Student: The target is the type II toxin-antitoxin system HicB family antitoxin from Lactobacillus helveticus.

Target sequence: MILYFEKFHKNSDNQYEVSFPDLEPYAATYGDTLEEAIQSAHDSLTGYLLTEEDFHEEVPTPTDDPEKFKLKEPNFLVPVQVDLQLEREKEENKLVKKKL

Starting minibinder sequence: PTPEETLDEIERILDTVTDAEELERLMEEKVGQVLRELEEQPIPPIKRIHATDKLRRYMPLGERLIEVLQ

Computed backbone of the complex, before any changes:
Amino acid sequence: MILYFEKFHKNSDNQYEVSFPDLEPYAATYGDTLEEAIQSAHDSLTGYLLTEEDFHEEVPTPTDDPEKFKLKEPNFLVPVQVDLQLEREKEENKLVKKKL
Amino acid sequence: PTPEETLDEIERILDTVTDAEELERLMEEKVGQVLRELEEQPIPPIKRIHATDKLRRYMPLGERLIEVLQ
Repeated sequence: MILYFEKFHKNSDNQYEVSFPDLEPYAATYGDTLEEAIQSAHDSLTGYLLTEEDFHEEVPTPTDDPEKFKLKEPNFLVPVQVDLQLEREKEENKLVKKKL
Repeated sequence: PTPEETLDEIERILDTVTDAEELERLMEEKVGQVLRELEEQPIPPIKRIHATDKLRRYMPLGERLIEVLQ
């Protein structure tokens, strides 16, 4: 399990913009609802981590104390956990199924 | 179409196309289309980052899938 904090900001079009302060500018995404933005952020983080692993790149160490981010209201933080091994297995299973 | 719409098509292509030649052709077409749409359309910065990250993920997946299907 890998945990990064994601930062939410509601923009002038009432969309939720999501960024990962430890990964900036990478993996940023958005959604029209909070639920969609949370799902999109998990998908974006997963894709980023799998891609960096494929390229043998190191990823930034997650910040372990959310108070270090010094957020301004009304922005808020949500923790996101990714089971990268599980997500890799899911991706590999999809490739095997298409071969068959 | 917007970059988001074209990226949705790429995802569908990756999920559904099983012929290696057709997959290669469609991926080349759609990736080129997203790049043109990003260059030509006024895209908010966060959407540009999102699209670029998706392309960076989808391109190696497409290459692996073409290889598997050959």

Tutor: Every structure and change in binding described here is predicted, not measured.

Student: Is there any binding penalty from R64K in the binder?

Tutor: None; the prediction is a large bonus. On the binder's third helix, R64 forms a salt bridge with target E92, whereas lysine pairs with target D54 and E91. Both rest against the target's L95 and lie near its positively charged R88. Binder I46 also gains contact with target Y30, and binder P60 with target F55. The shorter lysine probably places its charge better among the acidic groups. This variant becomes the parent, the design on which further substitutions are made and judged.

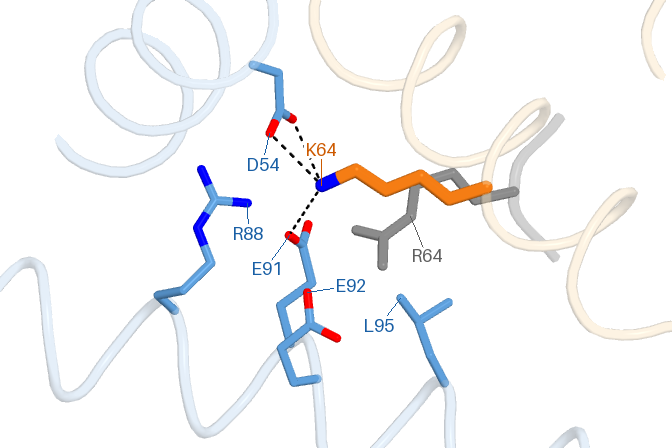
R64K near target D54, R88, E91, E92 and L95, with the old side chain gray, the new one orange and target residues blue. Throughout, dashed lines are the polar contacts of just the one model drawn; a bond that most other predictions lack is treated as absent in the text.

Student: With H50D, does the binder become less sticky toward the target?

Tutor: Yes, it is predicted to be far less sticky. H50, on the binder's third helix, hydrogen-bonds to target T29 and lies against both T29 and Y30 in a strand. Aspartate is shorter, negatively charged and has no ring, so it may suit that surface poorly. The variant cannot be placed reliably on the target, which leaves its contacts unknown.

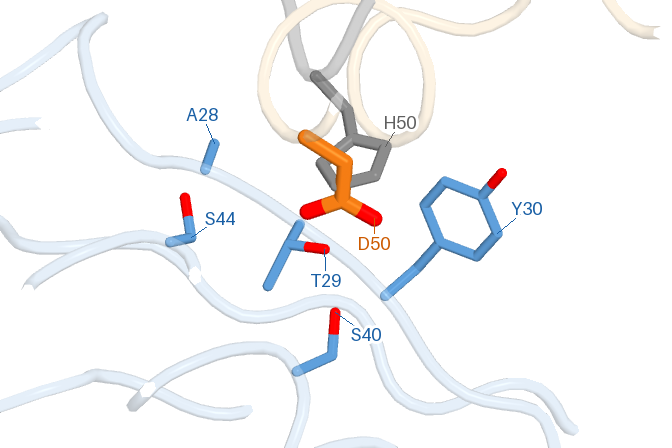
H50D laid onto the parent's pose, with target A28, T29, Y30, S40 and S44.

Student: True or false: the K47Y variant binds less tightly than the parent.

Tutor: True, it is modelled to bind less tightly. Binder K47, a helical turn from H50, leans on target Y30. Tyrosine keeps that contact and adds a hydrogen bond to target Q15, but binder I46 loses its contact with Y30. The new bond apparently does not repay the lost packing or positive charge.

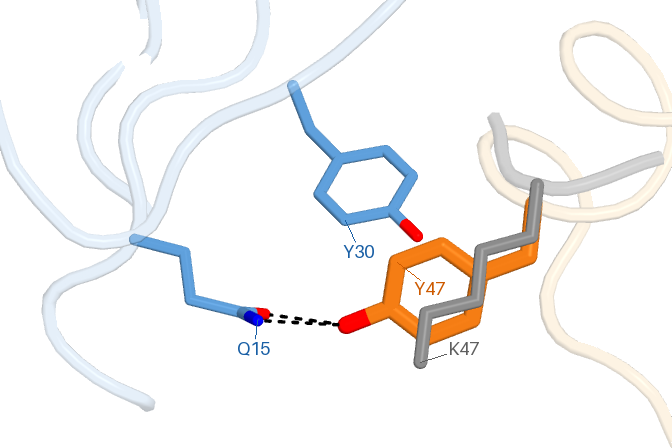
K47Y beside target Q15 and Y30.

Student: How does I46S together with K47W look for binding?

Tutor: Very poor; predicted binding deteriorates sharply. In the parent, I46 covers target E17, A28, T29 and Y30, and binder K47 also meets Y30. No dependable arrangement emerges for the variant. Serine offers little nonpolar surface, and tryptophan trades charge for bulk, so either could be responsible.

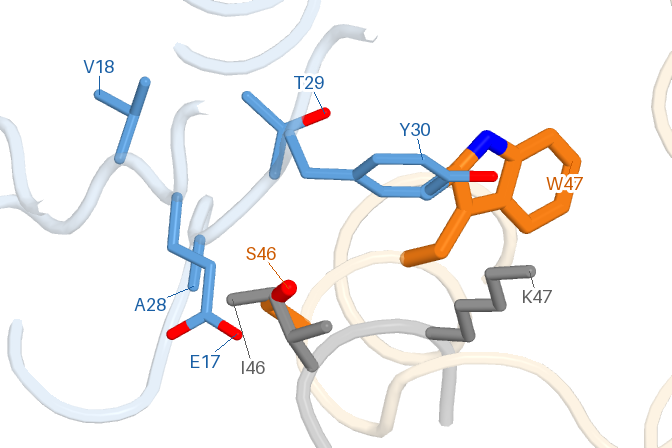
I46S and K47W with target E17, V18, A28, T29 and Y30.

Student: K47N: good idea or bad idea for binding?

Tutor: Bad idea; computed binding drops steeply. Where this variant would sit is uncertain. Asparagine lacks both lysine's charge and the long carbon chain that can lie along target Y30, and either loss might matter.

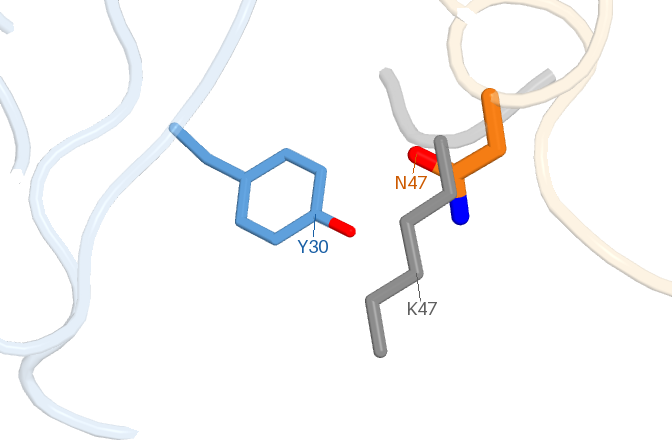
K47N laid onto the parent's pose beside target Y30.

Student: Any binding penalty from H50E with R57M?

Tutor: Yes, a large predicted penalty. Binder R57, midway along the third helix, contacts target G47, L50 and T51, hydrogen-bonds to T51, and forms salt bridges with D54 and E91. Methionine cannot make those bridges, while glutamate removes the histidine ring from target T29 and Y30. The variant has no trustworthy placement, and the two effects cannot be separated.

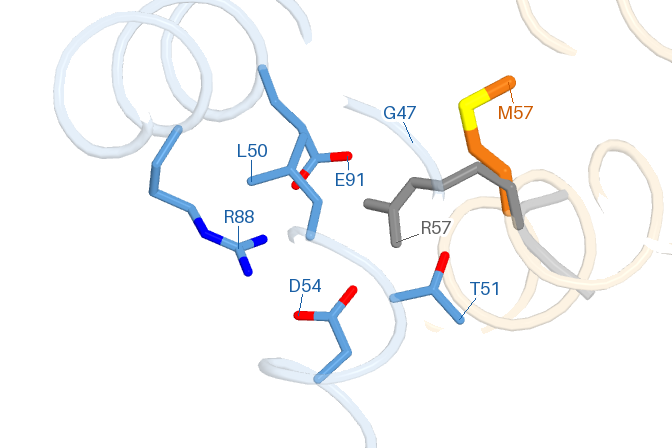
R57M laid onto the parent's pose, with target G47, L50, T51, D54, R88 and E91.

Student: Does combining K47R and H50A make the binder less sticky?

Tutor: Yes, less sticky in the prediction. Arginine keeps lysine's charge and its contact with target Y30. Alanine only grazes target A28, T29 and Y30, without histidine's hydrogen bond, and binder E4 loses its hydrogen bond to Y30. That makes H50A the likelier cause, although neither substitution is tested alone.

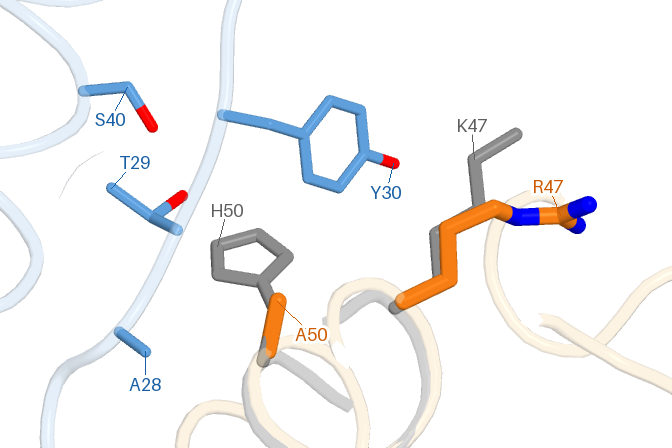
K47R and H50A with target A28, T29, Y30 and S40.

Student: True or false: P60V loosens binding relative to the parent.

Tutor: False; the variant is predicted to bind more tightly. Binder P60 touches target F55, while valine reaches both D54 and F55, though binder R57 stops packing against target T51. Valine may cover this part of the target helix better. It also supplies the backbone NH that proline lacks, which could steady the binder's third helix. P60V joins R64K in the parent.

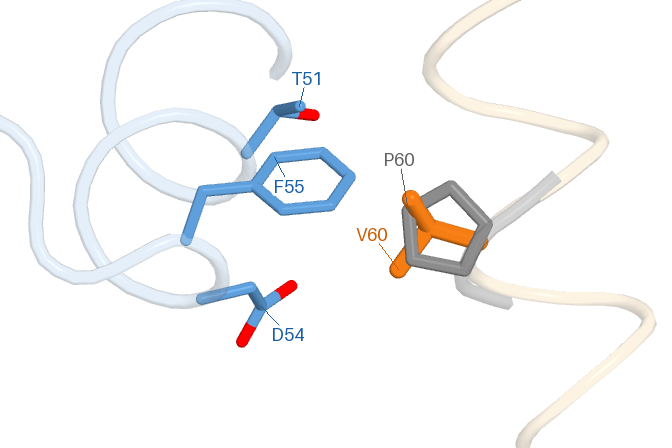
P60V beside target T51, D54 and F55.

Student: How does L61R look for binding?

Tutor: Poor; modelled binding deteriorates. Leucine and arginine at this third-helix position both rest against target E91, but arginine forms no salt bridge with it and brings a positive charge near target K94. Repulsion is a plausible cause, and it seems to outweigh binder R57 regaining its packing against target T51.

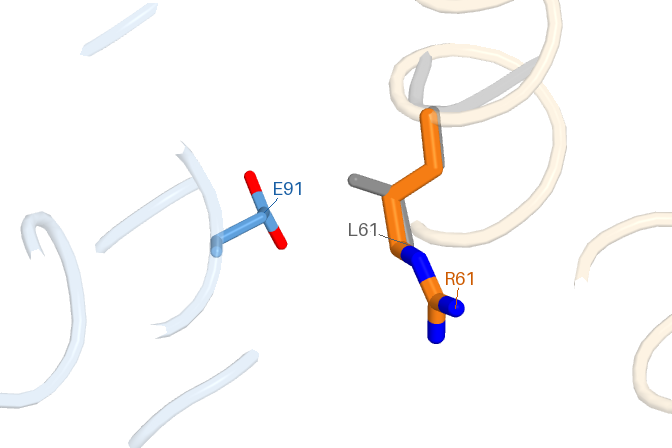
L61R beside target E91.

Student: D53Y plus V68M: good idea or bad idea?

Tutor: Bad idea; expected affinity falls. Binder D53 hydrogen-bonds to the backbone of target A27, whereas tyrosine lies against target Y26. Near the end of the third helix, methionine keeps valine's contacts with target L95 and K99, adding V96 and a backbone hydrogen bond to K99. However, binder I49, R56 and V60 lose contact with target P25, F55 and D54, respectively. One or both larger side chains may disturb how the helix sits.

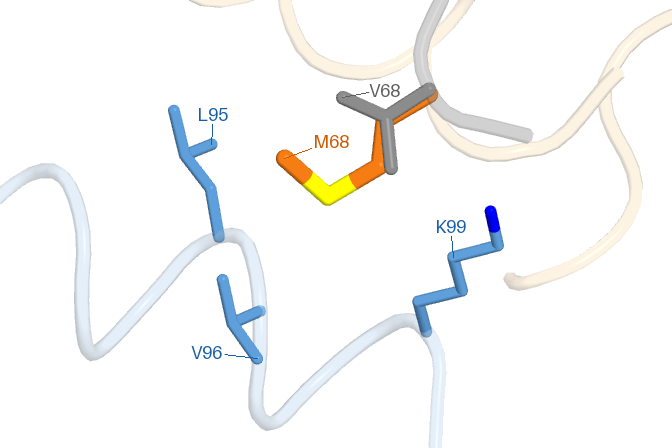
V68M with target L95, V96 and K99.

Student: Is there a binding penalty from R56N with Q70D?

Tutor: Yes, the computed penalty is large. Binder R56, on the third helix, forms a salt bridge with target E52 and lies across T51 and F55. Asparagine merely brushes T51. Position 70, in the binder's terminal loop, makes no lasting target contact before or after. Losing arginine's reach and charge is the likelier explanation, but Q70D cannot be excluded.

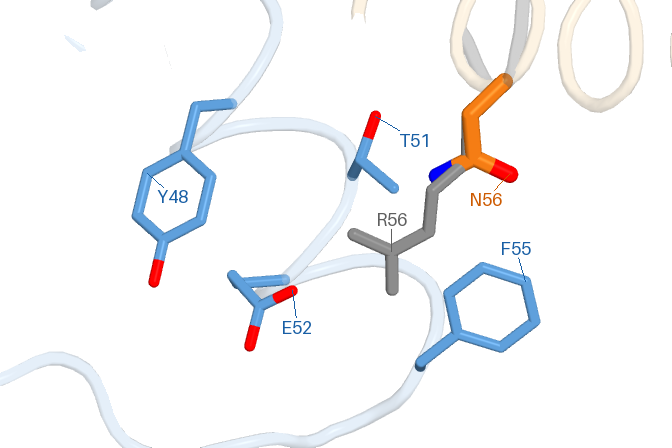
R56N with target Y48, T51, E52 and F55.

Student: With H50F, is the binder less sticky toward the target?

Tutor: Yes, it is predicted to be less sticky. Phenylalanine preserves the packing against target T29 and Y30 but cannot hydrogen-bond to T29. A flat ring seems to do only part of histidine's job.

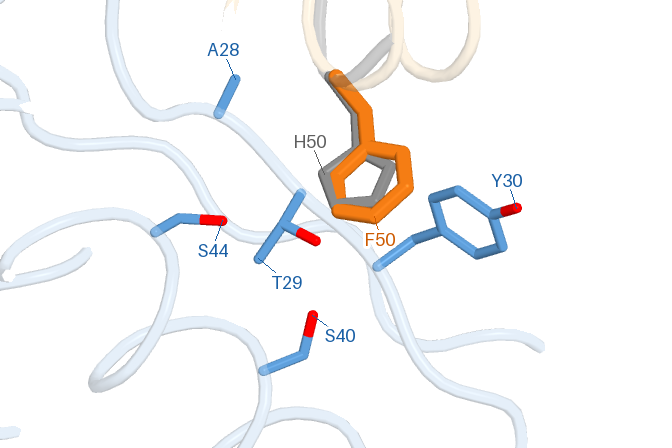
H50F with target A28, T29, Y30, S40 and S44.

Student: True or false: the I46M variant binds less tightly than the parent.

Tutor: True, its modelled binding is weaker. Early in the binder's third helix, both side chains touch target E17, A28 and T29, so the contacts do not explain the difference. Holding the more flexible methionine still may carry a cost.

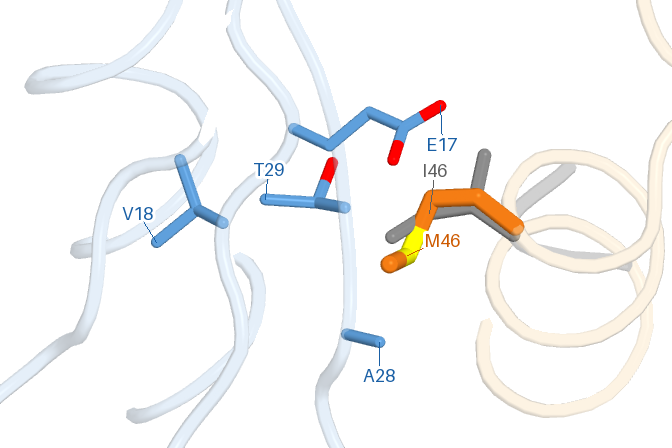
I46M with target E17, V18, A28 and T29.

Student: How does K47E look for binding?

Tutor: Very poor; predicted binding is much weaker. Glutamate still lies against target Y30, just as lysine does, so that contact alone cannot account for the result. Together with the tyrosine and asparagine variants, this suggests that positive charge matters here, even without a salt bridge.

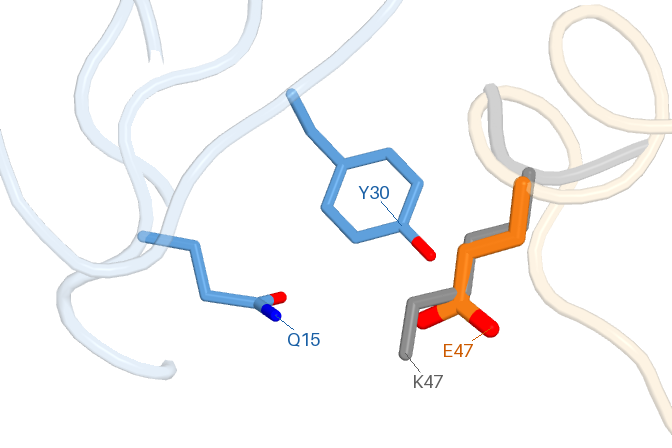
K47E beside target Q15 and Y30.

Student: Is H50I a good idea or a bad one for binding?

Tutor: A bad one; computed affinity drops a long way. Isoleucine touches target T29 and Y30 but loses the hydrogen bond to T29. Binder I46 also loses contact with target A28, and binder R57 its hydrogen bond to target T51. Since phenylalanine costs less, a branched side chain may fit this spot less well than a flat ring.

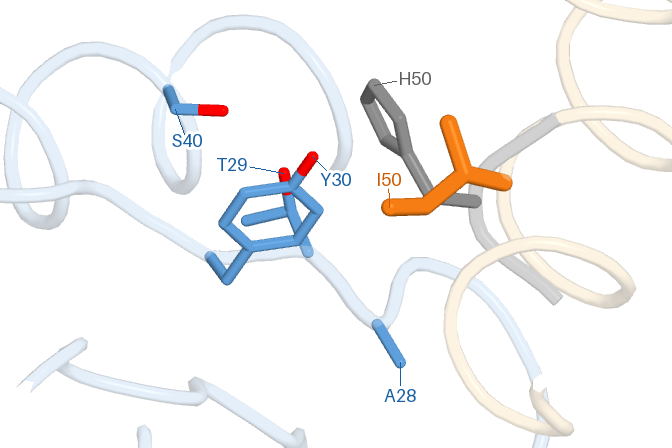
H50I with target A28, T29, Y30 and S40.

Student: Any binding penalty from I46V with D53V?

Tutor: None; it is a predicted bonus. Binder V46 keeps target E17 and T29 but releases A28. Binder V53 exchanges the hydrogen bond to target A27 for packing against target Y48. Binder I49 shifts from target P25 to A27, and binder R57 gains packing against target T51 and a hydrogen bond to the backbone of L50, while binder R56 loses target F55. A compact nonpolar group beside Y48 may help the helix settle, but neither substitution can take the credit alone. Both pass into the parent.

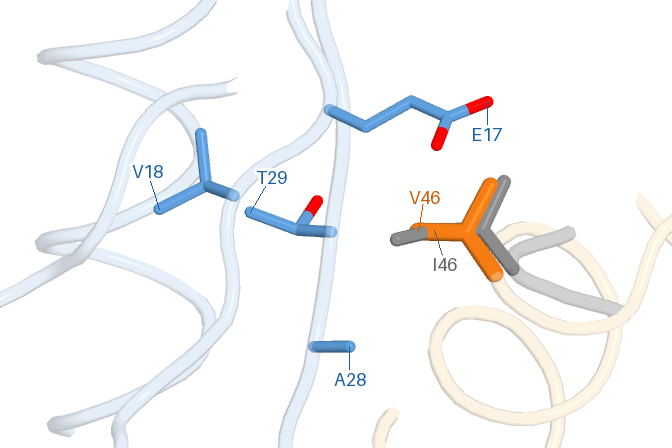
I46V with target E17, V18, A28 and T29.

Student: Does E4R leave the binder less sticky?

Tutor: No, about equally sticky by prediction. E4, on the binder's first helix, hydrogen-bonds to target Y30. Arginine does too, while also packing against Y30 and bonding to its backbone. Binder K47 gains a hydrogen bond to target Q15, and binder V53 reaches target A27 and S44, but binder R57 loses its bond to the backbone of target L50. The added contacts bring no clear advantage, and the parent keeps E4.

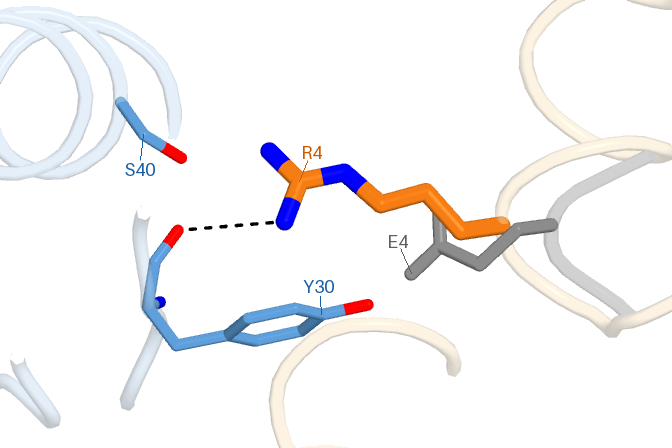
E4R beside target Y30 and S40.

Student: True or false: the variant with K47E and H50R binds less tightly than the parent.

Tutor: True, it is expected to bind less tightly. Glutamate keeps the contact with target Y30. Arginine still lies against target T29 and Y30, replacing the hydrogen bond to T29 with bonds to S40 and to Y30, including its backbone. Binder V46 gains target A28 and Y30, while binder E4 loses its bond to Y30 and binder R57 its packing against target T51. The loss is milder than with K47E alone, so arginine may partly compensate, though the parents differ. Neither substitution is kept.

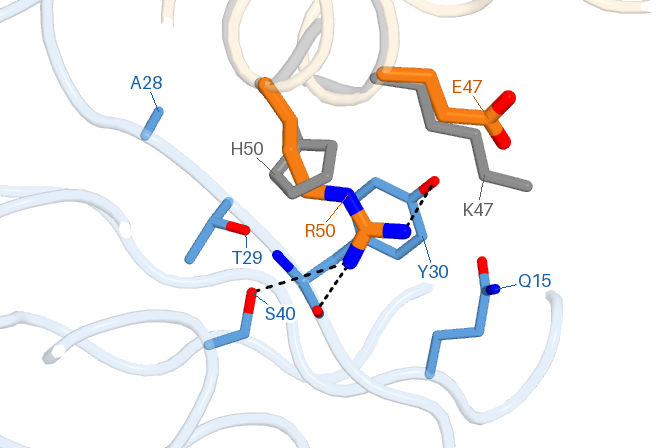
K47E and H50R with target Q15, A28, T29, Y30 and S40.

Student: Which design is best overall?

Tutor: The one carrying I46V, D53V, P60V and R64K. It is predicted to bind far better than the start, with a confidently modelled interface.

Its sequence is: PTPEETLDEIERILDTVTDAEELERLMEEKVGQVLRELEEQPIPPVKRIHATVKLRRYMVLGEKLIEVLQ

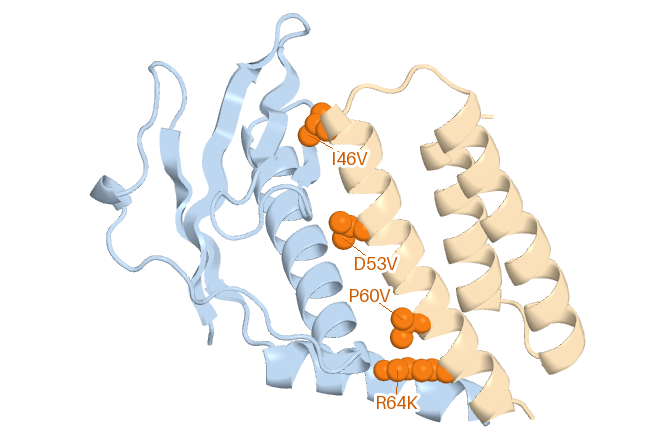
The final complex, with the target pale blue, the binder pale orange, and the I46V, D53V, P60V and R64K side chains as orange spheres.

Student: What does this target want from a binder?

Tutor: The predictions favor an interface carried mainly by the binder's third helix. Against the target strand around T29 and Y30, they favor a branched nonpolar residue at binder position 46, a positively charged lysine at 47, and histidine at 50, which offers both a ring and a hydrogen bond.

Along the target's helices, they favor binder R56, R57 and K64 facing the acidic target residues E52, D54 and E91. The evidence for lysine at 64 is direct, while the two arginines are supported by their contacts and by paired substitutions. Valine suits binder position 60 beside target F55 and, at least together with V46, position 53 beside target Y48. Binder L61, L65 and V68 continue the packing along the target helix from E91 to K99, and binder position 4 accepts glutamate or arginine.

The predictions argue against proline at binder position 60, arginine at 61, methionine at 46, and glutamate, asparagine or tyrosine at 47. At 50, they disfavor aspartate and isoleucine strongly, and phenylalanine less so. They appear to reward fitting shape and well-placed charge more than simply adding contacts.